Nanobody replacements against an ArsR family transcriptional regulator

The target is an ArsR family transcriptional regulator from the Rhizobium/Agrobacterium group.

Target sequence: MKRASTLLTAMSNPRRLQVLSLIARQEIAVGVLAEQIGLSQSALSQHLAKLRRAGSVKTRRDSQHTYYSCRSAAVLTVLSALEAIAWTEQAAAPSRAKAKVAG

Starting nanobody, numbered sequentially along the chain: QVQLVETGGGLVQPGGSLRLSCTASGYTSDPDSSNWVRQAPGKGLEWLSGIFSYEGQIYYVDSVKGRFTISRDNAKNTLYLQMNSLQPDDTAVYFCARAGGVLLGQPKIYWGQGTQVTVSS

The predicted pose of the binder on its target:
Amino acid sequence: MKRASTLLTAMSNPRRLQVLSLIARQEIAVGVLAEQIGLSQSALSQHLAKLRRAGSVKTRRDSQHTYYSCRSAAVLTVLSALEAIAWTEQAAAPSRAKAKVAG
Amino acid sequence: QVQLVETGGGLVQPGGSLRLSCTASGYTSDPDSSNWVRQAPGKGLEWLSGIFSYEGQIYYVDSVKGRFTISRDNAKNTLYLQMNSLQPDDTAVYFCARAGGVLLGQPKIYWGQGTQVTVSS
């Protein structure tokens, strides 16, 4: 059905995948999310609008900030499957990195 | 220091069972996933199963479905793998791995040192 295609289309962008993977774990204010992703707030807002249109995210406002979260079972299932696929397809983890990133 | 320590490996006869444990110490954050991976003699790494942090979704490779069960105890920072109906081709070193940032393109993966499982008569 077209709902599944709409969801996949909304998720089929690297930045929107990053957004979803962050807000699936916790509710995040837009300003913090923009900083974590490395986008201007206007660029992030365009991506968030596409995610909202697909019904993949929830918003909450207080007097100062707008927060985004994701509790869509469909999104969470796809994100989990994508990570599992990455583990399977590369004969191991996406990378066998050391315990800490060089800093 | 982040450390993962596997225990519970050993020698078992075909059809037997083992329960592996992986206890994490020295860190504080929740990983995106907690995983079991094995390496059979002369082979590459094979991912077996993972628990994913969002809703605790669990996936298995087909070869272990119905025989292996992954679980966790967050209070003890411990990941488990119950392995039933073991066969000789399950012989491998079994590793636990905790990962974050995989879908962000900046993966941090912590590996245990592994525990040997040998299935032989």
């Amino acid at each position: 059905m077209k709902r599944a295609s709409t969801l996949l289309t909304a998720m089929s962008n690297p930045r929107r995948l990053q957004v979803l993977s962050l807000i699936a774990r916790q509710e995040i204010a837009v300003g913090v999310l923009a900083e974590q992703i490395g986008l201007s707030q206007s660029a992030l807002s365009q991506h968030l609008a596409k995610l909202r249109r697909a019904g993949s995210v929830k918003t909450r406002r207080d007097s100062q900030h707008t927060y985004y979260s994701c509790r869509s079972a469909a999104v969470l299932t796809v994100l989990s499957a994508l990570e599992a696929i990455a583990w399977t397809e590369q004969a191991a983890a996406p990378s066998r990195a050391k315990a800490k990133v060089a800093g | 220091q982040v450390q993962l320590v596997e225990t519970g490996g050993g020698l078992v006869q075909p059809g037997g069972s083992l329960r592996l444990s992986c206890t994490a110490s020295g860190y504080t954050s929740d990983p995106d996933s907690s995983n079991w991976v094995r390496q059979a003699p002369g082979k590459g790494l094979e991912w077996l199963s993972g628990i994913f942090s969002y809703e605790g979704q669990i996936y298995y490779v087909d070869s272990v479905k119905g025989r292996f069960t992954i679980s966790r105890d967050n209070a003890k920072n411990t990941l488990y793998l119950q392995m039933n109906s073991l066969q000789p081709d399950d012989t491998a070193v079994y590793f636990c791995a905790r990962a974050g940032g995989v879908l962000l393109g900046q993966p941090k993966i912590y590996w245990g040192q592994g525990t040997q499982v040998t299935v032989s008569s």

All structures and changes in binding described here are computed predictions, not measurements.

1. The first mutant combines G101S and V102F in CDR3. In the starting template, G101 has no stable partner and V102 rests against target E83. The pair is predicted to improve binding greatly and becomes the new template. S101 hydrogen bonds to target S21 and E83, while F102 makes a backbone hydrogen bond to target E83 and covers target A86, W87 and Q90. Polar anchoring and a larger buried surface could both contribute, but their shares cannot be separated.

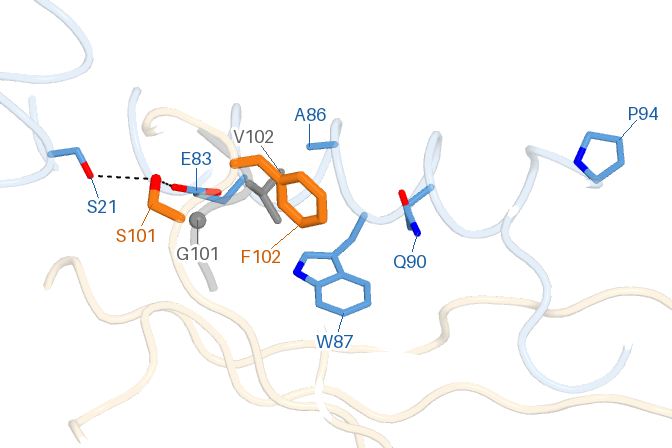
G101S and V102F, with old side chains in gray, new ones in orange, and target S21, E83, A86, W87 and Q90 in blue. Throughout, dashed lines are the polar contacts of just the one model drawn; the text follows the consensus of the predictions, so the two can differ.

2. D32Q replaces a CDR1 aspartate salt-bridged to target R25, and L103R replaces a CDR3 leucine nestled among target S21, L79, L82 and E83. The modelled interaction gets much weaker. Q32 only grazes the target, R103 finds no lasting contact, and the nanobody shifts. A charged side chain probably suits the leucine's largely hydrophobic site poorly, though the lost salt bridge may also matter.

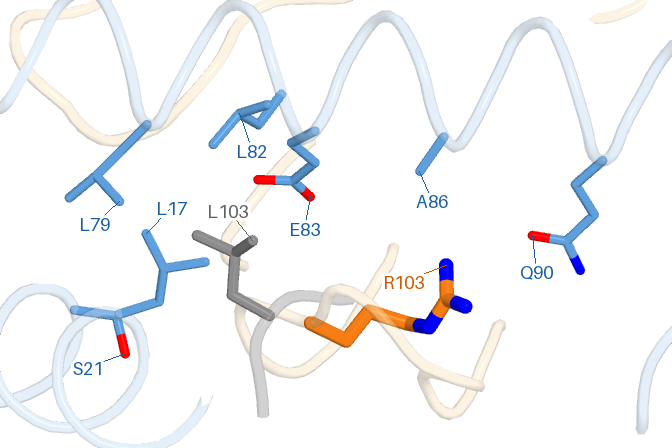
L103R with nearby target residues, including S21, L79, L82 and E83.

3. S53N in CDR2 comes with A99F in CDR3. The serine just brushes target R25, and the alanine lies against target W87. This mutant underperforms badly in silico. N53 has no steady partner, and F99 still meets the tryptophan, but in a shifted pose without the hydrogen bond from binder S33 to target W87. The phenyl ring may need more room than this spot offers.

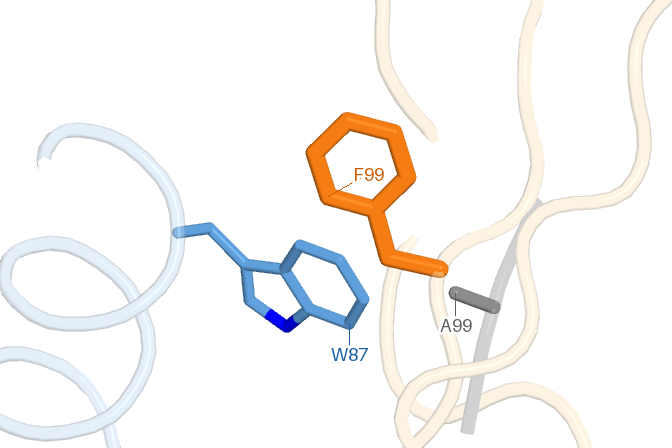
A99F beside target W87, with the old binder laid onto the new pose.

4. Y54F and S101D alter residues that each hydrogen bond to target S21 and E83; Y54, in CDR2, also lies across target A24, L76, L79 and S80. The result is expected to be a far weaker binder. F54 keeps much of the packing but has no hydroxyl to bond with. D101 still bonds to target S21 and gains a salt bridge to target R25, yet sits near the negative charge of target E83. That glutamate likely prefers hydrogen bond donors to another carboxylate.

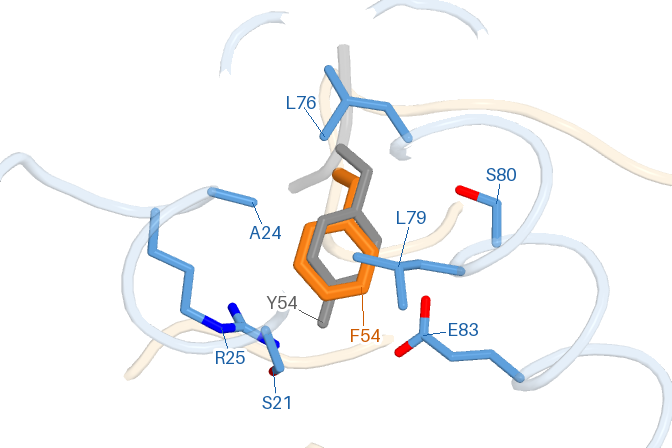
Y54F among target S21, A24, R25, L76, L79, S80 and E83.

5. I109Y changes a CDR3 isoleucine that touches target W87 and Q90. The replacement is expected to hurt. Y109 stays against target W87 but loses target Q90, suggesting that the compact, branched side chain fits here better than a long phenol.

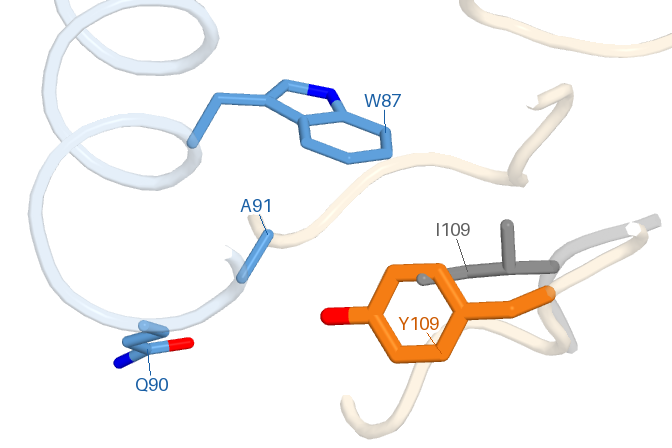
I109Y with target W87, Q90 and A91.

6. Next come S53G, at the fringe of target R25, and I109P, again at the isoleucine beside target W87 and Q90. Together they are predicted to impair binding severely. G53 makes no stable contact, and P109 retains only the tryptophan. Glycine loosens a backbone and proline restricts it, so either might disturb the shape of its loop.

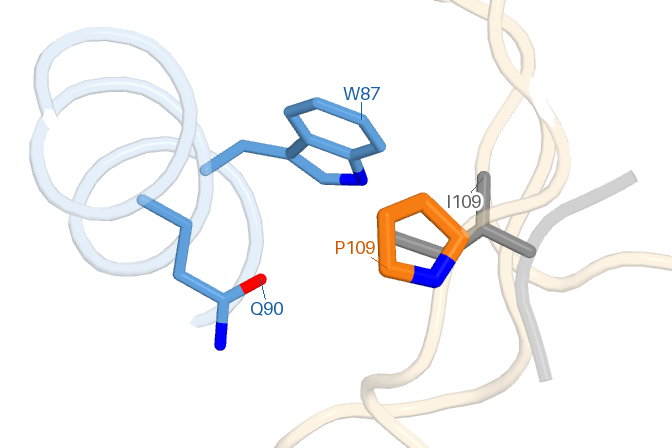
I109P next to target W87 and Q90.

7. S101Y on its own replaces the serine that hydrogen bonds to target S21 and E83. The modelled interaction becomes far weaker. Y101 leans on target R25 and E83 without those bonds, and binder D32 loses its salt bridge to target R25. Tyrosine has a hydroxyl too, but probably holds it too far from the backbone to do the serine's job.

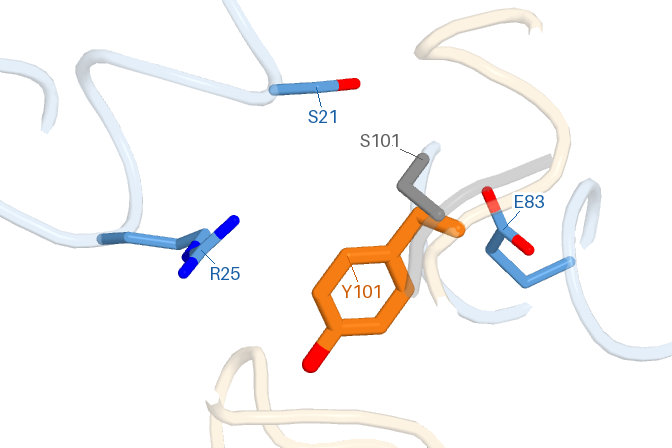
S101Y with target S21, R25 and E83.

8. E55N changes a CDR2 glutamate lying against target L76. This mutant outperforms the template in silico and takes its place. N55 keeps the leucine contact, and binder F52 now reaches target S80. Removing a charge beside a hydrophobic residue may be the benefit, although the contacts alone give no clear explanation.

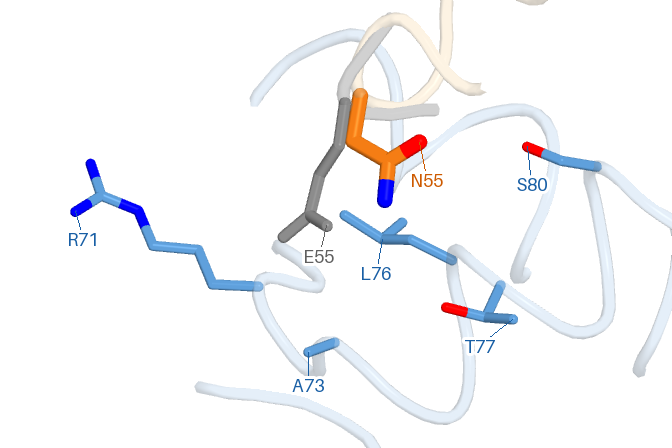
E55N with target R71, A73, L76, T77 and S80.

9. F52N is paired with L104T. In CDR2, F52 spans target S80, E83, A84 and W87, while L104 in CDR3 meets target Q18, S21 and L22. The mutant is expected to be a weaker binder. The pose moves, N52 hydrogen bonds to target S80, and T104 hardly reaches target Q18. The new polar contact apparently cannot repay the hydrophobic surface given up.

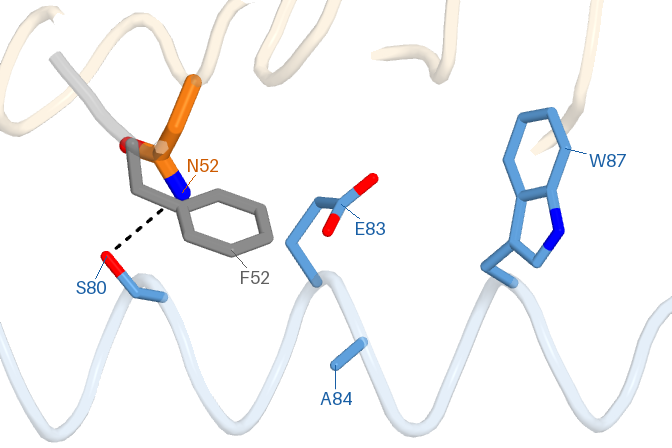
F52N facing target S80, E83, A84 and W87.

10. N35F replaces a CDR1 asparagine that sits against target W87. It is predicted to impair binding greatly. The complex cannot be modelled with confidence, so there are no new contacts to interpret. One possibility is that the ring takes up space the target's tryptophan needs.

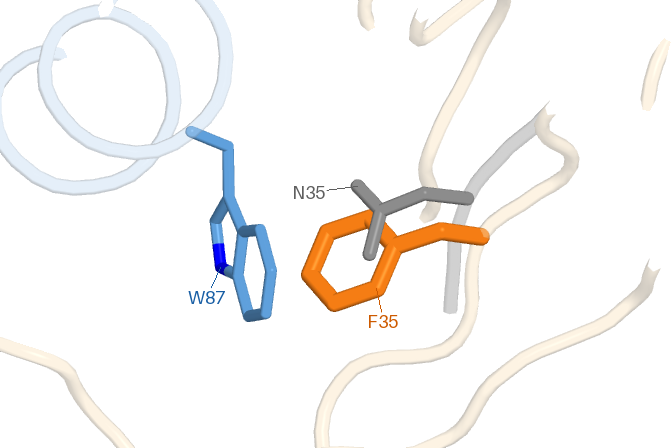
N35F and target W87.

11. D32S and S53D are made together. In the template, D32 forms a salt bridge with target R25, and S53 has no regular partner. The combination is expected to help, and both replacements join the template. S32 only skims the arginine and D53 makes no steady contact, so the contacts do not explain the gain. The salt bridge from binder position 32 is evidently dispensable in this combination.

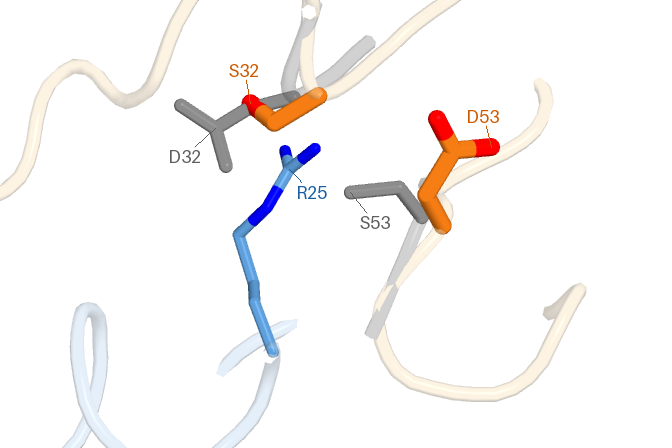
D32S and S53D with target R25.

12. L104F replaces the leucine touching target Q18, S21 and L22. Predicted binding is essentially unchanged, and the template keeps its leucine. F104 contacts target Q18, L22 and I37. Binder L103 trades target S21 and L79 for target L17 and Q18, and binder S101 loses its bond to target S21. The gains and losses seem to cancel.

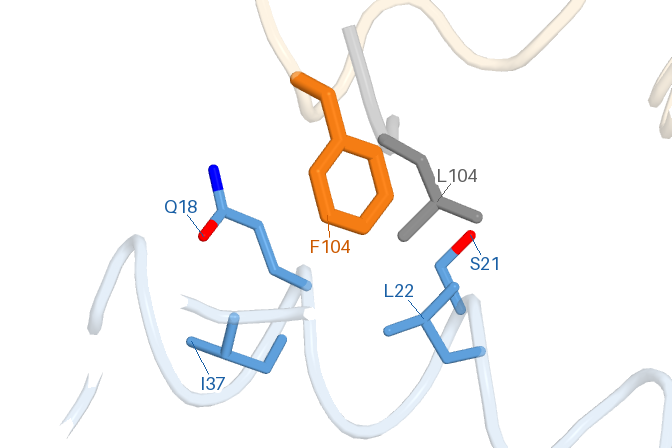
L104F among target Q18, S21, L22 and I37.

13. F52N returns, this time with L104R. The phenylalanine covers target S80, E83, A84 and W87, and the leucine adjoins target Q18, S21 and L22. In silico, the mutant underperforms by a wide margin. R104 keeps the leucine's partners and hydrogen bonds to target S21, while binder Y54 loses its own bond to that serine. N52 engages only target S80. The missing ring, competition for the serine, or both may be responsible.

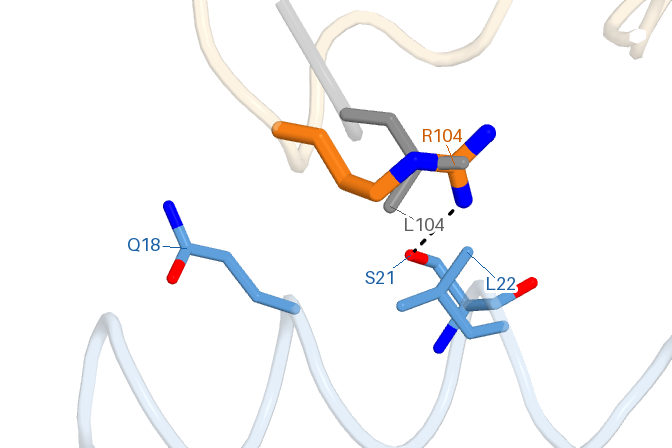
L104R beside target Q18, S21 and L22.

14. L103N and I109F change the leucine seated against target S21, L79, L82 and E83 and the isoleucine next to target W87 and Q90. The pair is expected to hurt considerably. In a shifted pose, F109 touches target A86, W87 and Q90, but N103 merely brushes target Q18. As with L103R, a polar side chain fails to hold the leucine's site. That is a plausible cause, though neither mutant isolates it.

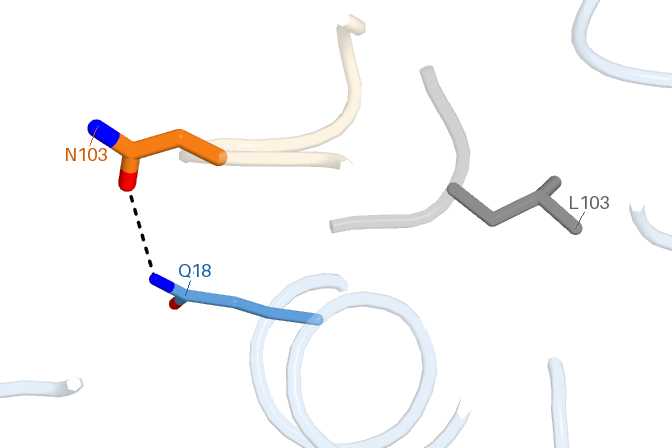
L103N and target Q18, with the old binder superimposed on the new pose.

15. N55L accompanies S101P. In the current template, N55 touches target L76 and hydrogen bonds to target S80, while S101 bonds to target S21 and E83. The modelled interaction gets weaker. L55 retains only the leucine contact, and P101 scarcely meets the serine's partners. Neither new side chain can hydrogen bond, which probably accounts for the decline.

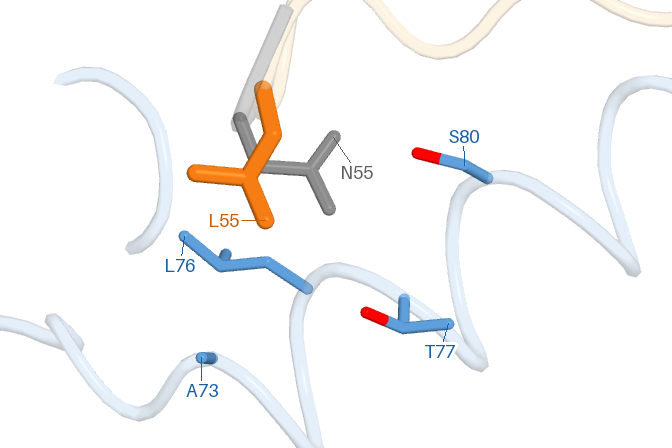
N55L with target A73, L76, T77 and S80.

16. F102Y is combined with L104F. F102 lies over target A86, W87 and Q90, and L104 against target Q18, S21 and L22. The mutant performs about the same in silico and is not carried forward. Y102 preserves the backbone bond to target E83 and adds a hydrogen bond to target Q90, while binder S101 and L103 change contacts as they do with L104F alone. Since that replacement is neutral by itself, the added hydroxyl appears to be tolerated without benefit.

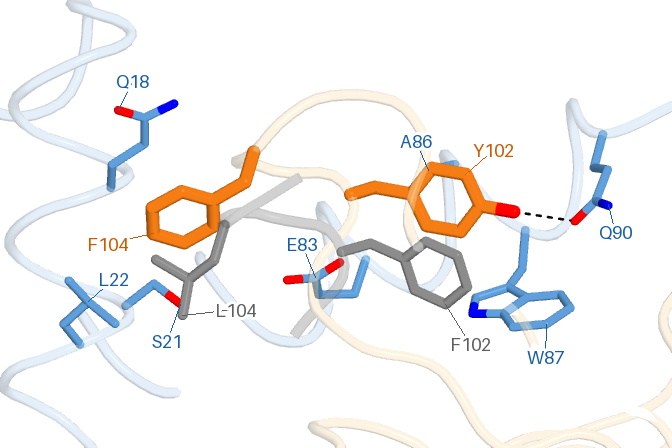
F102Y and L104F with target Q18, S21, L22, E83, A86, W87 and Q90.

The best design overall is mutant 11, which carries D32S, S53D, E55N, G101S and V102F and is expected to be a far stronger binder than the starting nanobody.

Final sequence: QVQLVETGGGLVQPGGSLRLSCTASGYTSDPSSSNWVRQAPGKGLEWLSGIFDYNGQIYYVDSVKGRFTISRDNAKNTLYLQMNSLQPDDTAVYFCARAGSFLLGQPKIYWGQGTQVTVSS

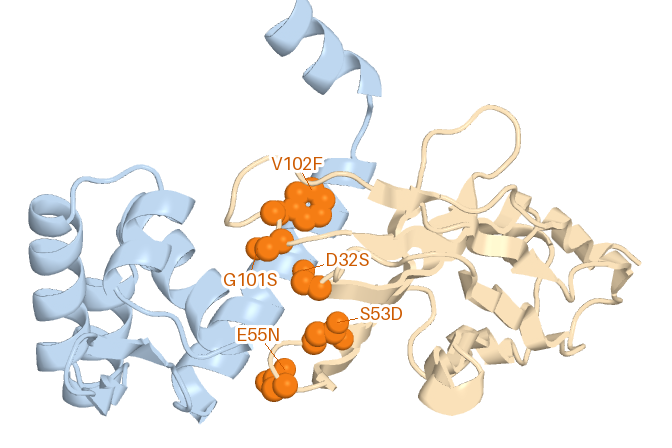
The final complex, with the target in pale blue, the binder in pale orange, and side chains that differ from the start as orange spheres.

The predictions favor a binder that offers hydroxyl groups to target S21 and E83 and surrounds them with hydrophobic contacts along the target's helices. Binder Y54 and a small serine at 101 supply those hydroxyls. Around them, the favored binder residues are F52 over target S80 and A84, phenylalanine or tyrosine at 102 against target A86, W87 and Q90, and leucine at 103 against target L79 and L82. Binder position 104 accepts leucine or phenylalanine, and position 55 does better with asparagine than glutamate. Target W87 is enclosed by binder residues including N35, W47, A97, A99 and I109.

The predictions argue against adding aromatic bulk around that tryptophan at binder positions 35 and 109, and possibly 99. They also disfavor tyrosine at 101, along with mutants that put aspartate or proline there, remove the Y54 hydroxyl, or make 52 or 103 polar. Those last lessons come from paired replacements, so the cost of each one alone remains an inference.